A tryptophan on a helix of the target, an alpha/beta hydrolase from Lactobacillaceae, marks one flank of a hydrophobic site with a β-strand at its centre. An 87-residue minibinder paired with that strand and laid a helix on either side. All structures and binding effects described here were computed, not measured.

Target: MTKKAYLIHGTSTKDDDWFPWLEKAAAPEIKVDRLDLPNPFDPDQQQWNQAVDAQIPVEDGITIIAHSLGCVTALCYVERHQIKGVKLILVGAFVDNLPAYPE

Starting binder: QLSAFEYIKELFEKEYKRFKKKRKYSVRIVLIDPKPTDDPEKRKKTLKNLVLLVLKDLLDDKIIKKVKYEGMTVTEIEIEEEEEEEN

Step 1, S26V+L52G, changed binder Ser26, backbone-bonded to target Gly85, and Leu52, which lay against target Trp21, Leu22, Ala25 and Ala26. Predicted binding was far weaker, with no reliable pose. Glycine probably removed hydrophobic cover and loosened the binder's second helix.

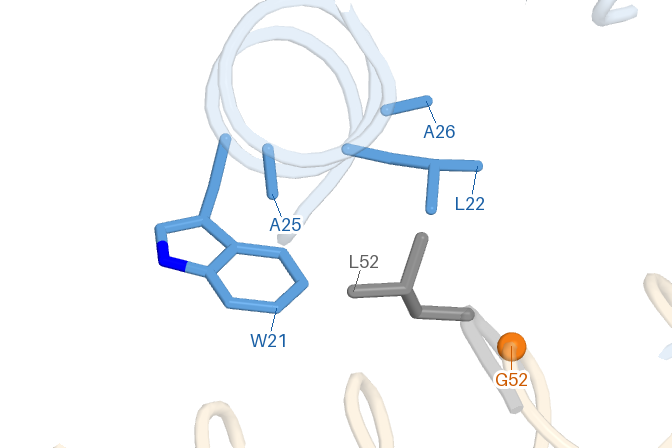
L52G on the earlier pose by target Trp21 and Leu22, with the old side chain gray, the new residue orange and the target blue. Dashes in these pictures mark polar contacts in a single prediction; the text goes by what most predictions agree on, which may be fewer bonds.

In step 2, E15L+V30R+V51S+L55I replaced binder Glu15 beside target Val72, strand-pairing Val30, and second-helix Val51 and Leu55, which covered target Trp18 and Ile65, respectively. The modelled interface deteriorated sharply, leaving the pose uncertain. Polar serine in a hydrophobic patch may have contributed.

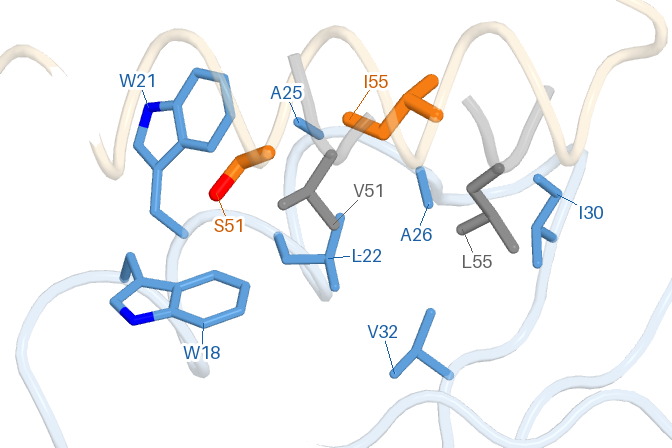
L55I and V51S near target Trp18, Leu22 and Ile30.

Step 3, F12L+L31A+I32M+L47F, altered binder Phe12, set among target Cys71, Val72, Leu75 and Leu90, along with Leu31 and Ile32 on the paired strand and Leu47 against target Trp18. The modelled interaction became much weaker, and no dependable pose emerged. Every replacement was hydrophobic, suggesting that shape mattered too.

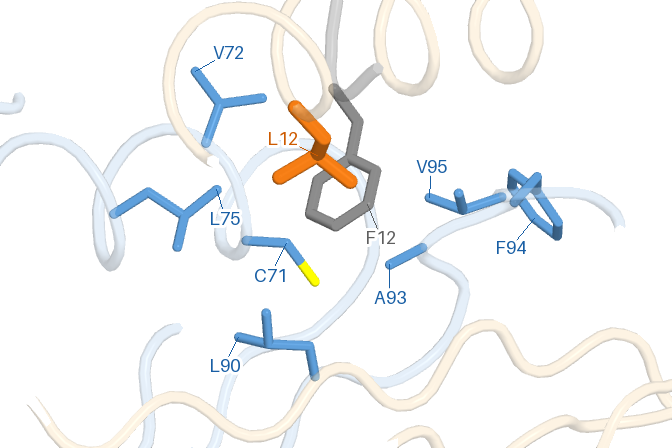
F12L on the earlier pose, among target Cys71, Val72, Leu75 and Leu90.

Step 4, S26Q+I32D+K48M+L59F, involved binder Ser26 and Ile32, both backbone-bonded to the target, Lys48 on the target's tryptophans, and Leu59 by target Lys3. Predicted binding weakened greatly. The binder shifted and position 32 lost its hydrogen bonds, perhaps because aspartate suits a hydrophobic strand poorly.

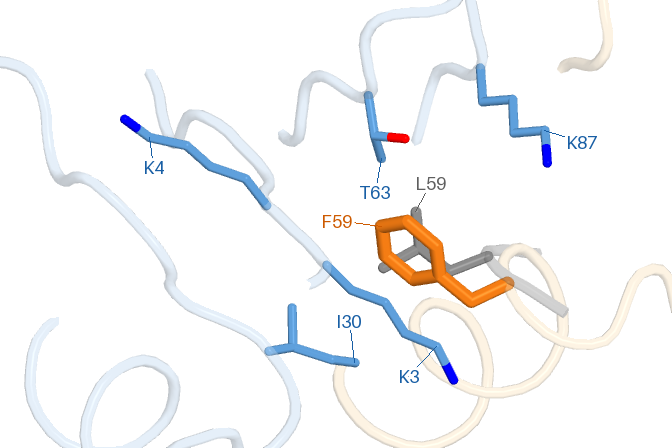
L59F near target Lys3, Ile30 and Thr63.

Step 5, Y16F+P34I, replaced binder Tyr16, touching target Leu75 and Leu98, and strand-ending Pro34, touching target Val91 and Gly92. The modelled interface improved, and this became the best design so far. Phe16 retained only target Leu75 and Ile34 only Gly92, so contacts do not explain the gain. Isoleucine may have regularized the strand.

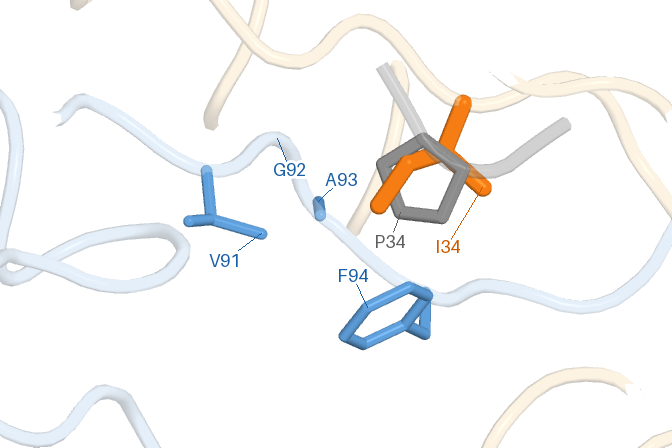
P34I beside target Val91 and Gly92.

On that background, step 6, F5Y+K22R, changed binder Phe5, against target Ala93 and Val95, and Lys22, salt-bridged to target Glu79. Predicted binding barely changed, and neither was kept. Tyr5 met target Phe94, Val95 and Leu98, while arginine preserved the bridge, consistent with conservative exchanges.

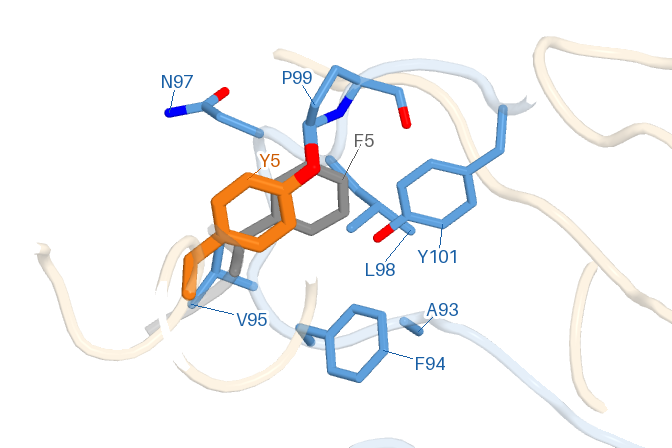
F5Y near target Phe94, Val95 and Leu98.

Step 7, E10Q+F16Y, altered binder Glu10, which had no steady partner, and Phe16 on target Leu75. The modelled interaction held level, and the pair was not adopted. The restored tyrosine also touched Leu75, suggesting that P34I mattered more in step 5.

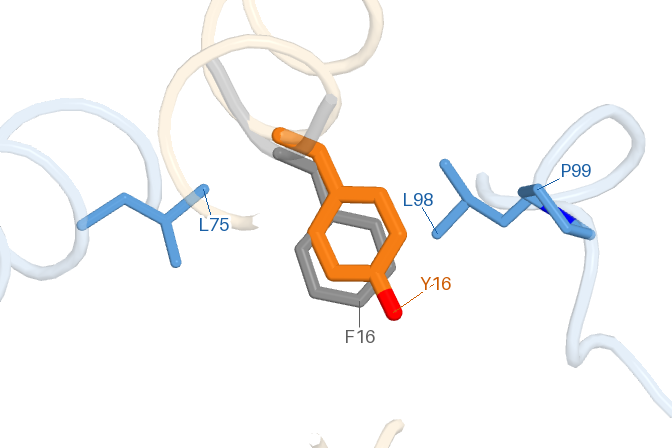
F16Y near target Leu75 and Leu98.

Step 8, L2R+Y7D+K24A+I32V, replaced the binder's noncontacting Leu2 and Tyr7, Lys24 on target Gln82, and Ile32, paired with target Leu90 and Gly92. The modelled interface deteriorated greatly. In a different pose, binder Val32 paired with target Leu88, suggesting a lost strand register.

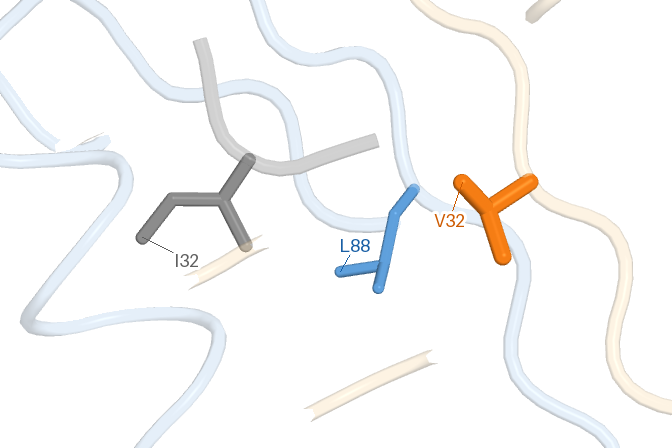
I32V by target Leu88, with the old binder laid onto the new pose.

In step 9, P36Q+L55V changed the binder's noncontacting Pro36 and its Leu55, nestled against target Ile30, Ile65 and Ile89. Predicted binding was weaker. The shorter valine no longer reached target Ile30, probably leaving the patch underfilled.

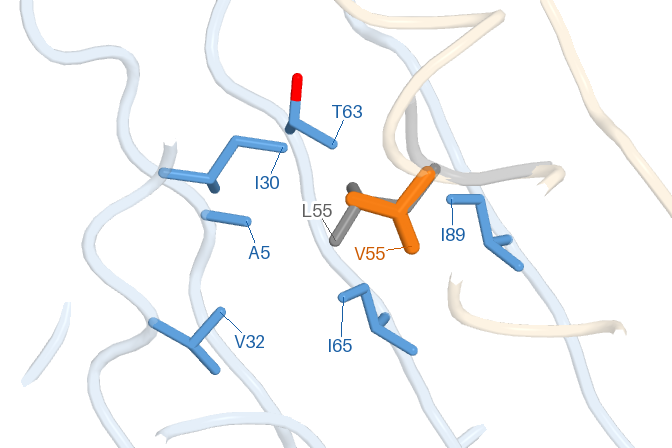
L55V among target Ile30, Ile65 and Ile89.

Step 10, I8L+Y25F+I32T+L59F, altered binder Ile8 on target Leu69, Tyr25 on target Gln82 and Lys84, strand-pairing Ile32, and Leu59 by target Lys3. The modelled interaction got far weaker. All four positions kept their partners, so the contacts leave the loss unexplained.

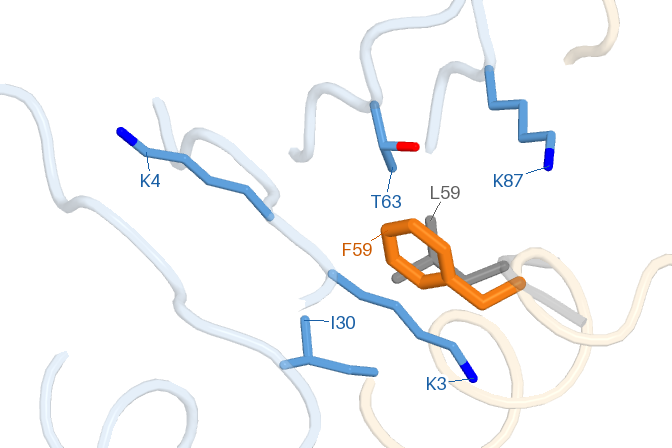
L59F beside target Lys3, Ile30 and Thr63.

Step 11, L2K+L31E, replaced the binder's unengaged Leu2 and its Leu31, which rested on target Leu90. The modelled interface deteriorated. The binder relocated, its Lys2 bonding to target Lys3 and Glu31 only grazing target Leu88. A carboxylate was probably costly beside this nonpolar strand.

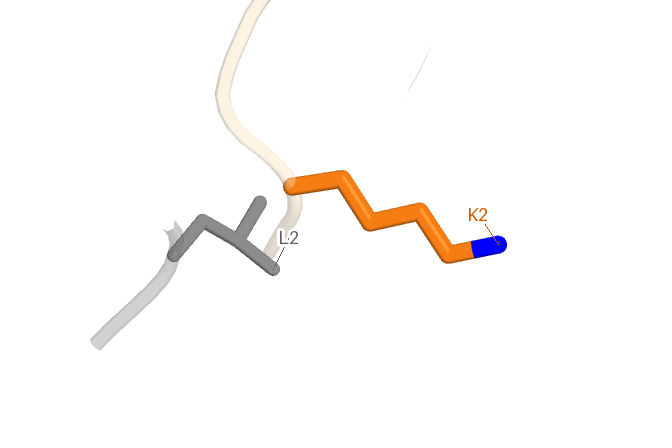
L2K, with the old binder laid onto the new pose and no target residue near enough to draw.

Step 12, L47V+L52E, changed binder Leu47, on target Trp18 and Val91, and Leu52, on the target helix around Leu22. Predicted binding was about equal, and neither was retained. Val47 kept only target Trp18 and Glu52 only Leu22, but new contacts from binder Ile34, Lys44 and Lys48 may have compensated. Unlike glycine in step 1, glutamate also favors a helix.

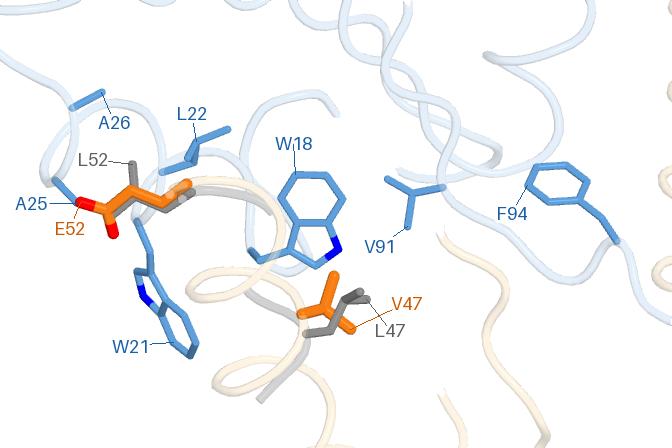
L52E and L47V near target Trp18, Trp21 and Leu22.

In step 13, F12Y+I32Y replaced binder Phe12, in the pocket around target Leu75, and Ile32, against target Val91. The modelled interaction weakened severely. A different pose put Tyr12 by the target's tryptophans. Burying a hydroxyl or crowding the strand may have disfavored the original arrangement.

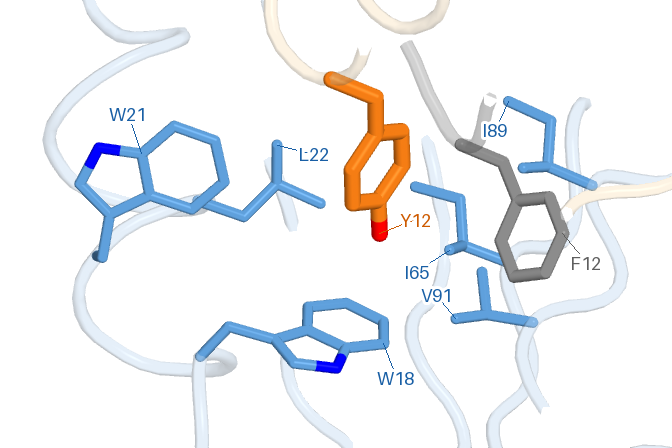
F12Y near target Trp18 and Trp21, with the old binder laid onto the new pose.

Step 14, E15G+L55Y, altered binder Glu15, along target Val72, Leu75 and Cys76, and Leu55 in the target's isoleucine cluster. Predicted binding was much weaker. The binder slid, Gly15 scarcely reached the target, and Tyr55 retained only target Ile30. A destabilized helix and an oversized ring are both plausible causes.

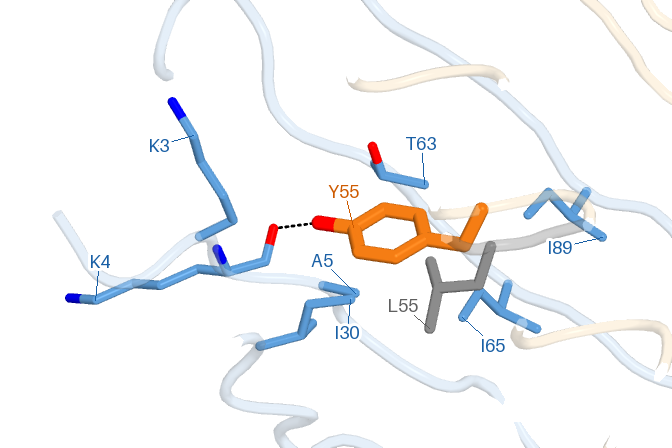
L55Y near target Ile30, Ile65 and Ile89.

Step 15, R23N+Y25K, changed the binder loop, where Arg23 bonded to the backbone of target Val78 and Ile83, and Tyr25 lay on target Gln82 and Lys84. The modelled interface deteriorated badly, and the binder could not be placed reliably. Trading a ring for a positive charge near target Lys84 may have hurt.

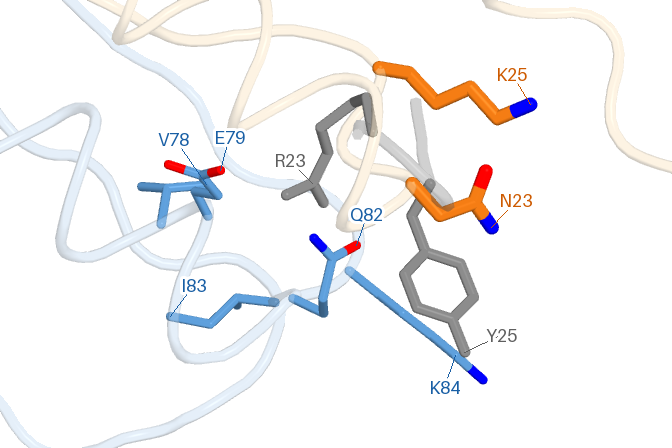
Y25K and R23N on the earlier pose, near target Val78, Gln82 and Lys84.

Step 16, K22R+R23I+S26P+D33I, replaced binder Lys22, bridged to target Glu79, backbone-binding Arg23, Ser26, by now just brushing target Gly85 and Val86, and Asp33, by now without a steady partner. Predicted binding was stronger, and all four joined the best design so far. Arg22 kept the bridge, Ile23 touched target Glu79, Pro26 made a backbone hydrogen bond with target Gly85, and Ile33 reached target Val95. A stiffer loop and added hydrophobic contact could both have helped, though neither was isolated.

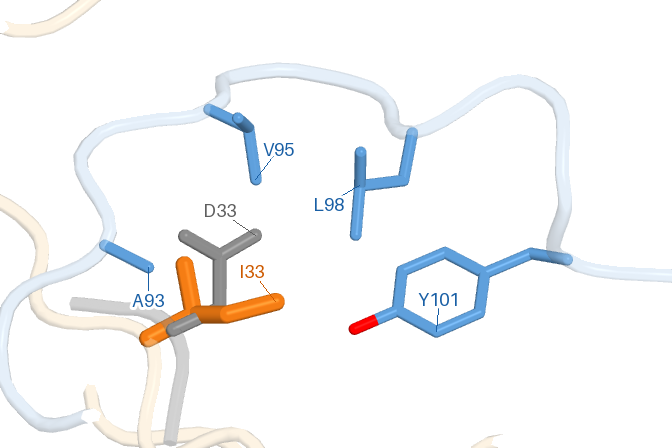
D33I near target Ala93, Val95 and Leu98.

Step 17, Q1G+F5E+E15R+I23V, altered the binder's free Gln1, Phe5 on target Phe94, Glu15 on target Val72 and Cys76, and Ile23 on target Glu79. The modelled interaction was essentially unchanged, and the set was dropped. Arg15 formed a salt bridge with Glu79, possibly offsetting contact lost at binder positions 5 and 23.

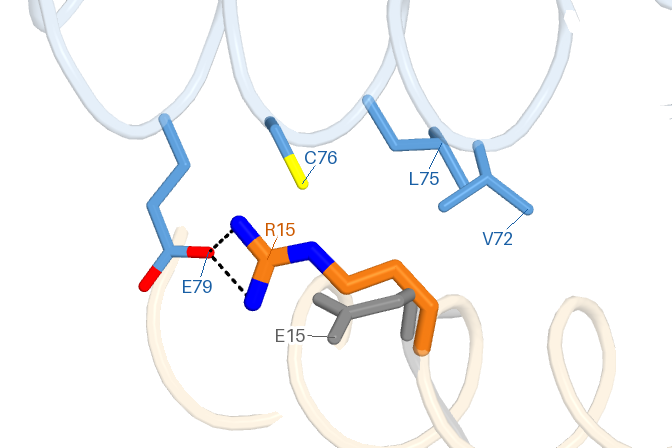
E15R near target Val72, Cys76 and Glu79.

Step 18, F5Y+F19K, changed binder Phe5, on target Phe94, and Phe19, on target Leu75 and Val78. Predicted binding became far weaker. The pose shifted, Tyr5 met target Pro99, and Lys19 found no steady partner. Since F5Y was tolerated in step 6, losing the Phe19 ring was the likelier cause.

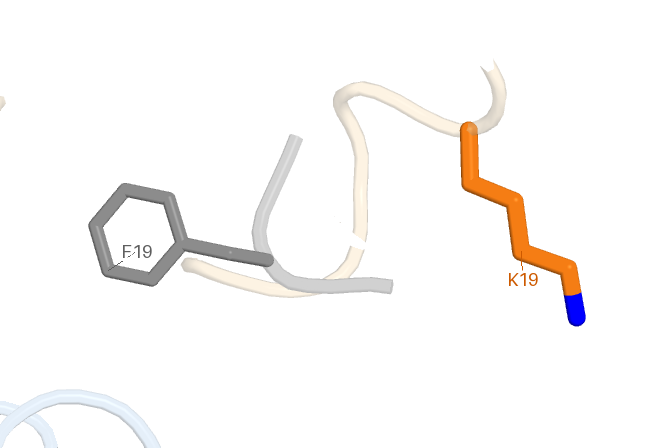
F19K, with the old binder laid onto the new pose and no target residue near enough to draw.

The best design overall came from step 16 and carried Y16F+K22R+R23I+S26P+D33I+P34I: QLSAFEYIKELFEKEFKRFKKRIKYPVRIVLIIIKPTDDPEKRKKTLKNLVLLVLKDLLDDKIIKKVKYEGMTVTEIEIEEEEEEEN

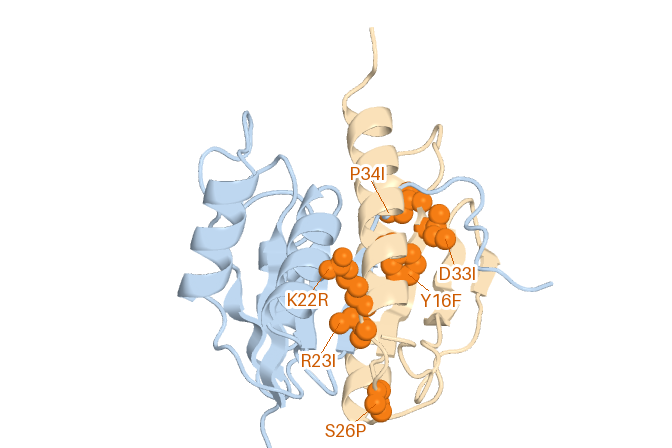
The final complex, with the target pale blue, the binder pale orange and substituted side chains as orange spheres.

The predictions favor a binder whose residues 28, 30 and 32 pair with the target backbone from Val86 to Gly92, with leucine at 31 and isoleucines at 32 through 34. On the binder's first helix, they favor phenylalanines at 12 and 19 around target Leu75, and positive side chains at 18 and 22 facing target Glu79. The following loop did best with Tyr25 and Pro26. On the second helix, they favor aliphatic cover for target Trp18 and leucine at 55 against the isoleucine cluster, while binder positions 47 and 52 allowed some variation.

They argue against glycine in the binder's helices, charge at 19 or 31, and replacing Phe12, Ile32 or Leu55, even conservatively. Each of those warnings is an inference, because the substitutions always came in combination.